# Substitutions in a minibinder against a DUF403 domain-containing protein

The target was a DUF403 domain-containing protein from Sutterellaceae, and the sequence used may represent a single domain of it. The site was a largely helical surface rich in lysine and arginine, bordered by an acidic patch and a short loop. All structures and effects described here were predicted, and none rests on a binding measurement.

Target sequence: MGYVSVEQGDHLFWLGRYVERVCLTLHYLEELYDVLLDSDSSAYKQFCDRLNIPNVYADEMDFITHYQWDKNNPDSLYSNLSRAYDNGLVLRNIISTPALSYIQMSLDLMEEGGKTGAYALLNQQVVDYLLAFWGILDEKVGTKHKRSLIKAGRYLERLDMQLRLGADWEELEITLGKLIRRLEGSGININKDKLEALTYLIESQKGDDISRLQALSLIGELVEP

Starting binder, 89 residues: SALTKEEKVEAKKAEIREFVEVNLNSNISRYEFKGELMDMLEDLFEAGGKTLEQKEGLNIVNAVMDKAEEEGLTAEQVYEATMDKAAAV

Structure prediction before any mutation:
Amino acid sequence: MGYVSVEQGDHLFWLGRYVERVCLTLHYLEELYDVLLDSDSSAYKQFCDRLNIPNVYADEMDFITHYQWDKNNPDSLYSNLSRAYDNGLVLRNIISTPALSYIQMSLDLMEEGGKTGAYALLNQQVVDYLLAFWGILDEKVGTKHKRSLIKAGRYLERLDMQLRLGADWEELEITLGKLIRRLEGSGININKDKLEALTYLIESQKGDDISRLQALSLIGELVEP
Amino acid sequence: SALTKEEKVEAKKAEIREFVEVNLNSNISRYEFKGELMDMLEDLFEAGGKTLEQKEGLNIVNAVMDKAEEEGLTAEQVYEATMDKAAAV
Repeated sequence: MGYVSVEQGDHLFWLGRYVERVCLTLHYLEELYDVLLDSDSSAYKQFCDRLNIPNVYADEMDFITHYQWDKNNPDSLYSNLSRAYDNGLVLRNIISTPALSYIQMSLDLMEEGGKTGAYALLNQQVVDYLLAFWGILDEKVGTKHKRSLIKAGRYLERLDMQLRLGADWEELEITLGKLIRRLEGSGININKDKLEALTYLIESQKGDDISRLQALSLIGELVEP
Repeated sequence: SALTKEEKVEAKKAEIREFVEVNLNSNISRYEFKGELMDMLEDLFEAGGKTLEQKEGLNIVNAVMDKAEEEGLTAEQVYEATMDKAAAV
């Protein structure tokens, strides 16, 4: 039987959050880079604002060149994936060596992309590795409880980013449903009043005066220590 | 009031049907679709008082999705194939 300590549960949850953050951001960057190069060179400013990333870039080429790879920027993709790796390392006996290796190979690709500037090809390879990471978890993590902890992190992060990036209420509702199912299977200590309020905002109030910032605030307070 | 075993099983089947309808042709990856469907099958078996072994769940999902891609199955056909294979376990 796979006993899960509070510390292991936290690592599983944040592993899911950080890997999903990287996956979703890579997907968004693919479109953003095209916009920056082809139609709106200032679009990186909105990206930074929506994701609450300090805009330290002089122009669009500065953003394209540095955002993903900067080891000293805590908001870079590299730094976020490094945090995923740190959690995965602690969890290696649970998630398996192949799962951890896909994260490590993704970091190696990001480091090479920082040296060469070949972001388009290397980003696709990172996406492929992280898709394989998710696939391996379904094969190698033997209990639904542990899978639910990782996927609760995944769907909480997805919901957060979808809210920040302006996803429609139907998309948010689908993600919320996935999140609730994983929270139920995970045993994570959840503020039930805030989950109820969040559910009401997304499922019942959509299209009213409800602010996306209110939903983001509820998400930030949902998981209790 | 408590649901009967049969009511729990039918609720889980309805959840699976809706999941397949919403997600089969959505933008989520095939890895995400398969993993979620496998986990929902585990929930369905649990509602029926059984345990679905992880390898059996993966085998069902892989077989159904291989056929779906090969033959262009609709969401209803994917759901029915999934339920048929689950019943055979």

In the starting model, binder helix 2 presented E32, E36, D39, E42, D43 and E46 to the target's basic residues, while helix 3 approached the target loop at V141 and G142. Each mutant was made from, and compared with, the current lead, the best design up to that point.

## Helix 3 and the loop before helix 2

The N27E substitution placed a negative charge in the binder loop, where the asparagine had made no stable contact with the target. The mutant was far less likely to bind, by the model, and was set aside. It could not be placed on the target with confidence. The contacts did not explain this, although the loop may have needed asparagine to hold its shape.

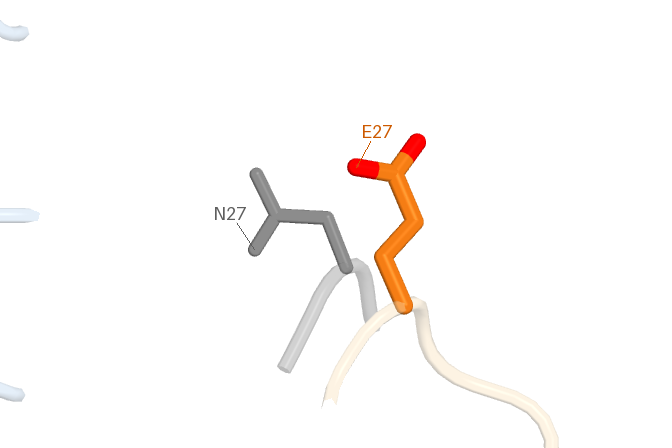
Binder substitution N27E, with the old side chain in gray and the new one in orange; target residues, blue in these close-ups, are too distant to appear here. Only one of the repeated predictions is pictured each time, with dashes for its possible hydrogen bonds; a bond that most other predictions lack is treated as absent in the text.

L58I moved the branch point of a helix 3 side chain that had only grazed target D138 and E139. This was predicted to impair binding severely, and leucine stayed. No reliable complex emerged. Isoleucine branches next to the backbone and may have disturbed the binder's own helical packing.

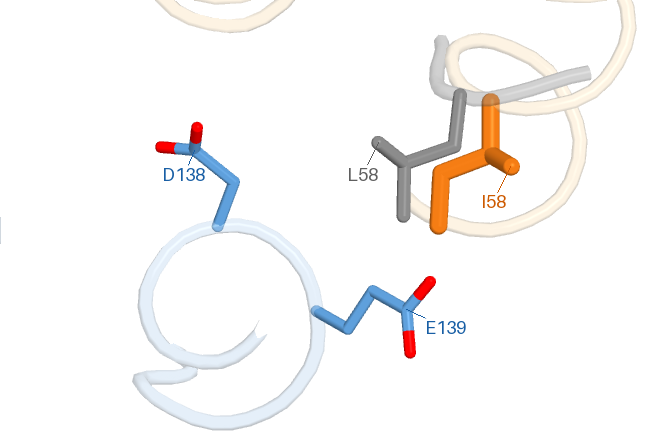
Binder L58I, laid onto the earlier design's pose, beside target D138 and E139.

Back in the loop, S29D replaced a serine that had lightly touched target L131. The modelled interface improved greatly, and this mutant became the current lead. D29 packed against L131, while binder D43 settled against target K144 and lost its salt bridge to R181. Closer packing and added negative charge near a basic surface may both have helped, though D29 formed no salt bridge itself.

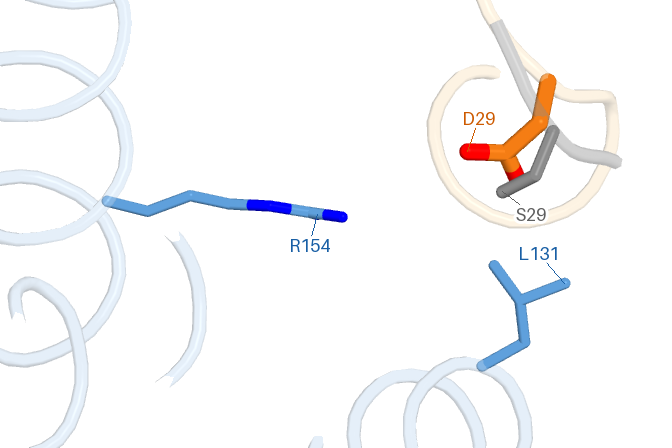
Binder S29D with target L131 and R154.

Q54A removed a helix 3 amide that had hydrogen-bonded to the backbone of target D138, E139 and V141. The substitution was expected to reduce affinity sharply and was not kept. Alanine merely packed against target G142. Elsewhere, binder N23 lost a hydrogen bond to target K178, and D43 traded its packing on K144 for the R181 salt bridge. The likeliest cause was the loss of the backbone hydrogen bonds, which a methyl group cannot make.

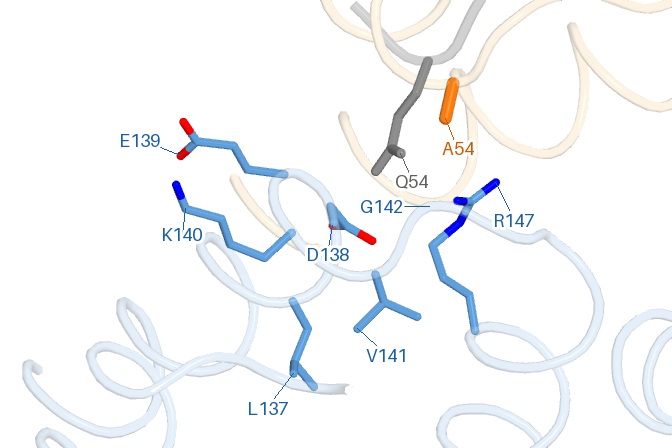
Binder Q54A with target residues L137 to G142 and R147.

## Helices 1 and 2

In helix 2, M38Y put an aromatic ring where methionine had lain against target D138 and R147. The mutant scored far below the current lead and was dropped. Tyrosine kept the R147 contact but lost D138, and binder D43 again shifted from packing on K144 to pairing with R181. A flexible methionine probably fitted this space better than a rigid ring.

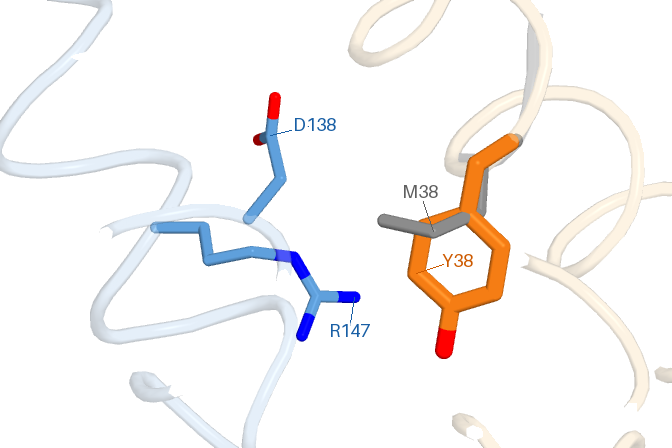
Binder M38Y with target D138 and R147.

Binder E36 had formed salt bridges with target K151, R181 and R182, and had both packed on and hydrogen-bonded to Y155. With E36F, the modelled interface deteriorated markedly, so glutamate was retained. The ring packed against Y155, K178, R181 and R182, and binder I28 reached K178, but binder V22 and N23 lost their contacts with target I174 and K178, respectively. Nonpolar packing apparently could not replace a carboxylate among so many positive charges.

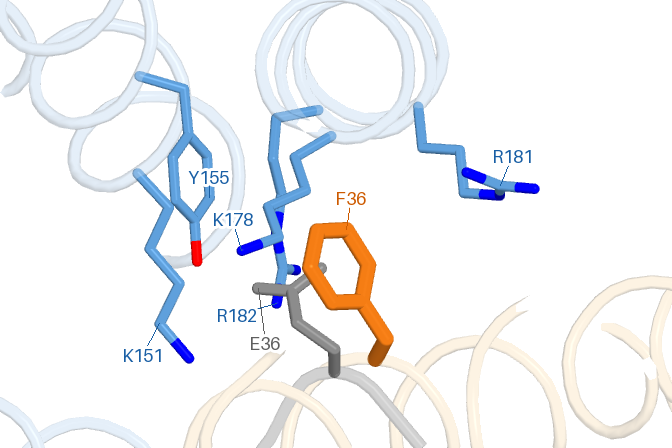
Binder E36F with target K151, Y155, K178, R181 and R182.

Y31S shortened a helix 2 residue that had packed on target L131 and G135 at the start, but only brushed D138 in the current lead. This was predicted to improve binding, and the mutant became the current lead, carrying S29D with it. Serine made just glancing contact with L131 and D138. With no firm new interaction, the gain may have come from removing bulk that contributed little.

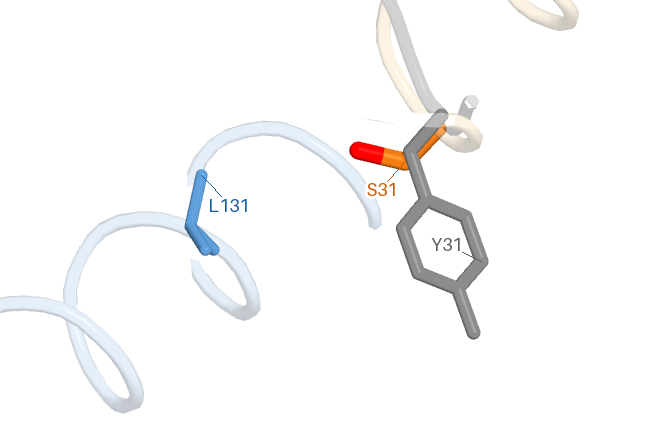
Binder Y31S with target L131.

E18D trimmed an acidic side chain in helix 1 that had no persistent target contact. Predicted binding was essentially unchanged, and the substitution was not adopted. Aspartate also stayed clear of the target, consistent with a conservative change outside the interface.

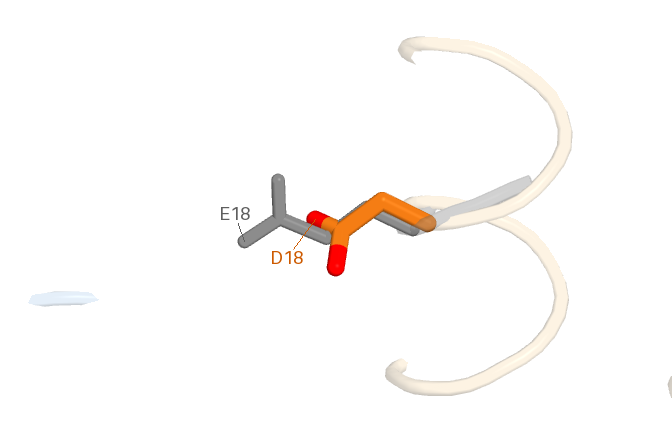
Binder E18D, with no target residue near enough to be drawn.

G35A added a methyl group where helix 2 had passed close to target D138, K151 and R182, scarcely touching them. By the model, the mutant was much less likely to bind, and glycine remained. Alanine packed on D138, but the binder lost its contacts from N23 to K178, D29 to L131 and M38 to D138. Although alanine usually stabilizes helices, here it may have wedged the two surfaces apart.

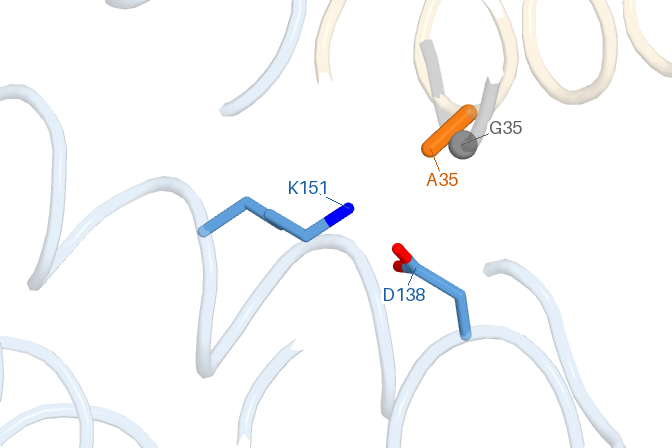
Binder G35A with target D138 and K151.

S31H introduced a ring in place of the serine that had skimmed target L131 and D138. The mutant scored below the current lead, which kept its serine. Histidine packed against target G135. Since serine outperformed both tyrosine and histidine, this position seemed to favor a small side chain over additional contact.

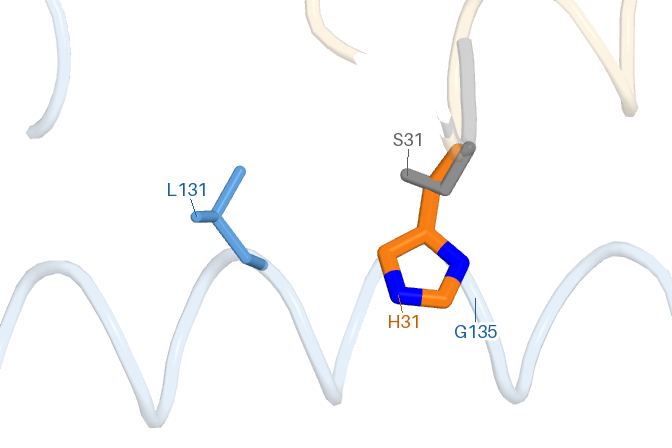
Binder S31H with target L131 and G135.

## The acidic face of helix 2

E32K reversed the charge of a residue that had formed salt bridges with target R154, R158 and K178, hydrogen-bonded to Y155, and packed on R154 and Y155. A large reduction in affinity was expected, and the mutant was discarded. Its position on the target was uncertain. Lysine presumably replaced attraction to this basic cluster with repulsion.

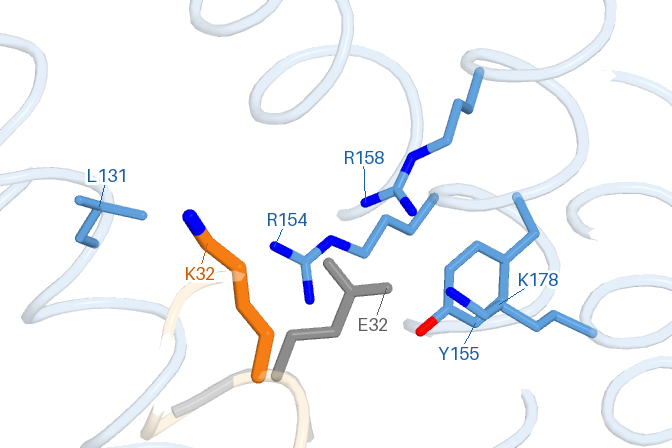
Binder E32K, laid onto the earlier design's pose, with target L131, R154, Y155, R158 and K178.

D43E lengthened a side chain that, in the current lead, packed on target K144 and paired with both K144 and R181. The mutant scored about level with that design and was not carried forward. Glutamate reproduced the same contacts, probably because these long, flexible partners could adjust to either acid.

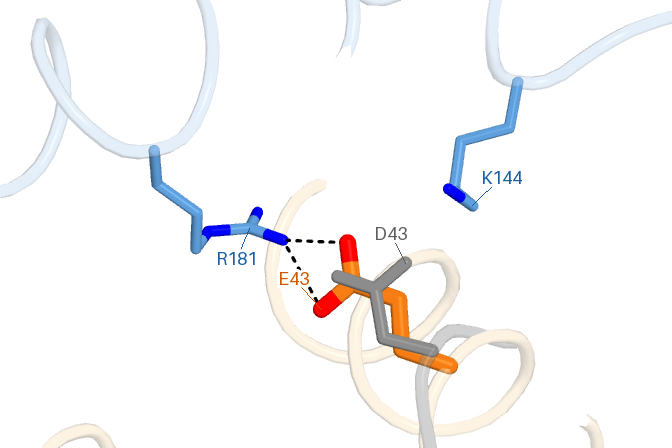
Binder D43E with target K144 and R181.

E36S put a small, neutral hydroxyl in place of the glutamate that had engaged target K151, Y155, R181 and R182. The substitution was predicted to impair binding heavily and was rejected. The model found no dependable binding arrangement. Together with E36F, this suggested that neither polarity nor bulk alone could stand in for the charged side chain.

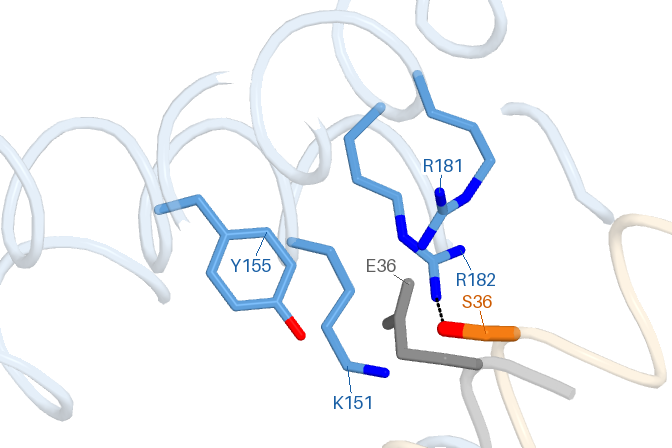
Binder E36S with target K151, Y155, R181 and R182.

D39E extended an aspartate that had formed salt bridges with target R147, K151 and R182, packed on R182, and sat near the like charge of D138. The modelled interface deteriorated substantially, so aspartate stayed. Glutamate kept all these contacts, but binder M38 lost its packing on D138 and R147, and N23 its hydrogen bond to K178. The extra methylene may have displaced the helix, making length more critical here than at position 43.

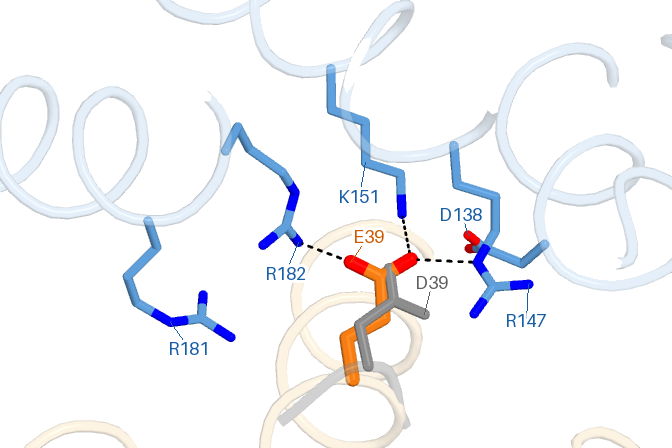
Binder D39E with target D138, R147, K151, R181 and R182.

## Helix 3 at the target loop

Q54L exchanged the glutamine bonded to the backbone of target D138, E139 and V141 for a nonpolar residue of similar size. The mutant scored well below the current lead, a large drop, and was not retained. Leucine only grazed those residues, G142 and R147, and binder M38 lost contact with D138. Filling the space was apparently insufficient without the amide.

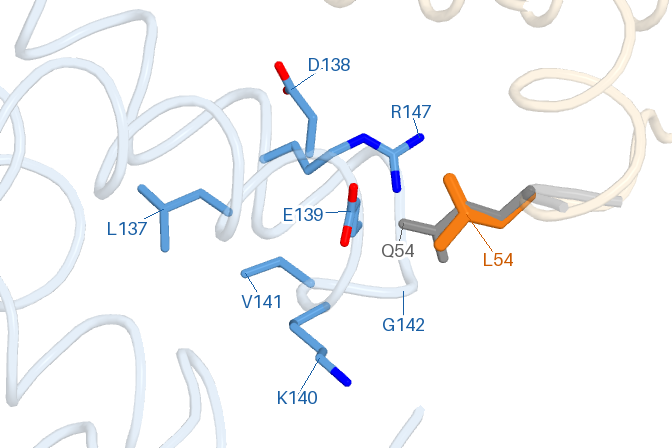
Binder Q54L with target residues L137 to G142 and R147.

Q54V replaced the same backbone-bonding glutamine with a short, branched side chain. This was expected to reduce affinity, and glutamine was kept. Valine lay loosely against target D138, E139, G142 and R147, with no polar group to restore the hydrogen bonds.

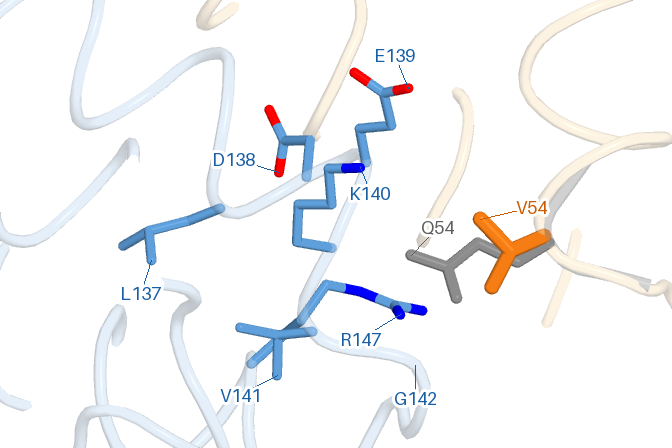
Binder Q54V with target residues L137 to G142 and R147.

Q54I set isoleucine where the amide had met the target backbone. The mutant was less likely to bind, by the model, leaving the current lead in place. Isoleucine packed on target G142, while binder M38 lost its packing on D138 and R147. Every replacement at position 54 had forfeited the hydrogen bonds, the probable common cause, though the contacts did not explain why valine and isoleucine cost less than leucine or alanine.

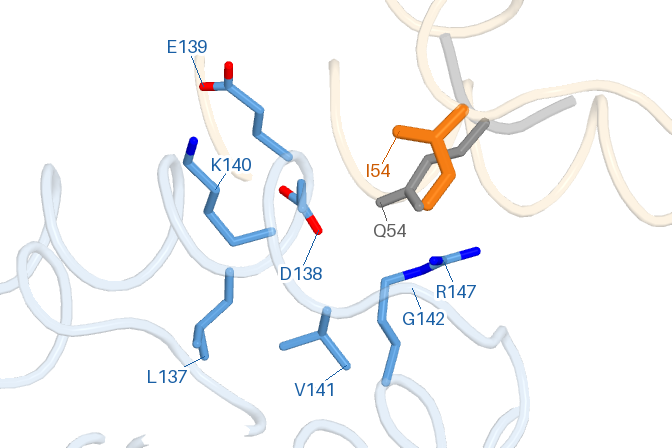
Binder Q54I with target residues L137 to G142 and R147.

## The interface as a whole

The best design combined S29D and Y31S. It scored far above the starting binder, and its interface was predicted with confidence.

Final sequence: SALTKEEKVEAKKAEIREFVEVNLNSNIDRSEFKGELMDMLEDLFEAGGKTLEQKEGLNIVNAVMDKAEEEGLTAEQVYEATMDKAAAV

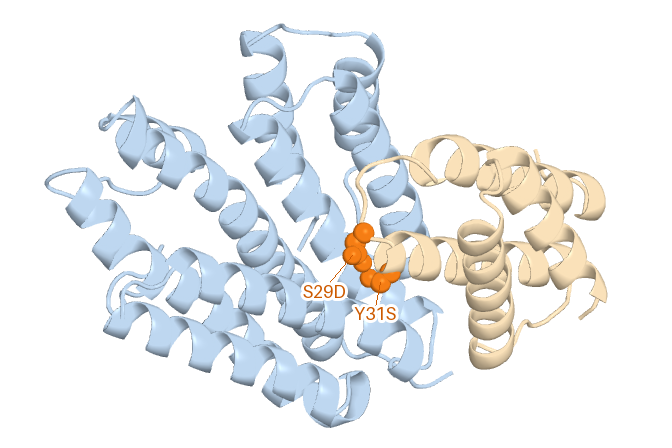
The final complex, with the target in pale blue, the binder in pale orange and the side chains that differ from the start as orange spheres.

The predictions favored an acidic helix matched closely to the target's basic surface. Its core was binder E32 against target R154, Y155, R158 and K178, E36 against K151, Y155, R181 and R182, and the shorter D39 against R147, K151 and R182. Position 43 accepted either acid beside K144 and R181. Binder E42 and E46 added salt bridges to R147 and K144 but were not varied.

Around this core, the model preferred glycine at binder position 35, flexible methionine at 38, aspartate at 29, a small serine at 31, and glutamine at 54 for hydrogen bonding to the target backbone. N27 and L58 were best left alone despite their limited contact. The changes to avoid, by these predictions, were reversing the charge at 32, removing it at 36, adding bulk at 31, 35, 38 or 39, and placing a nonpolar residue at 54.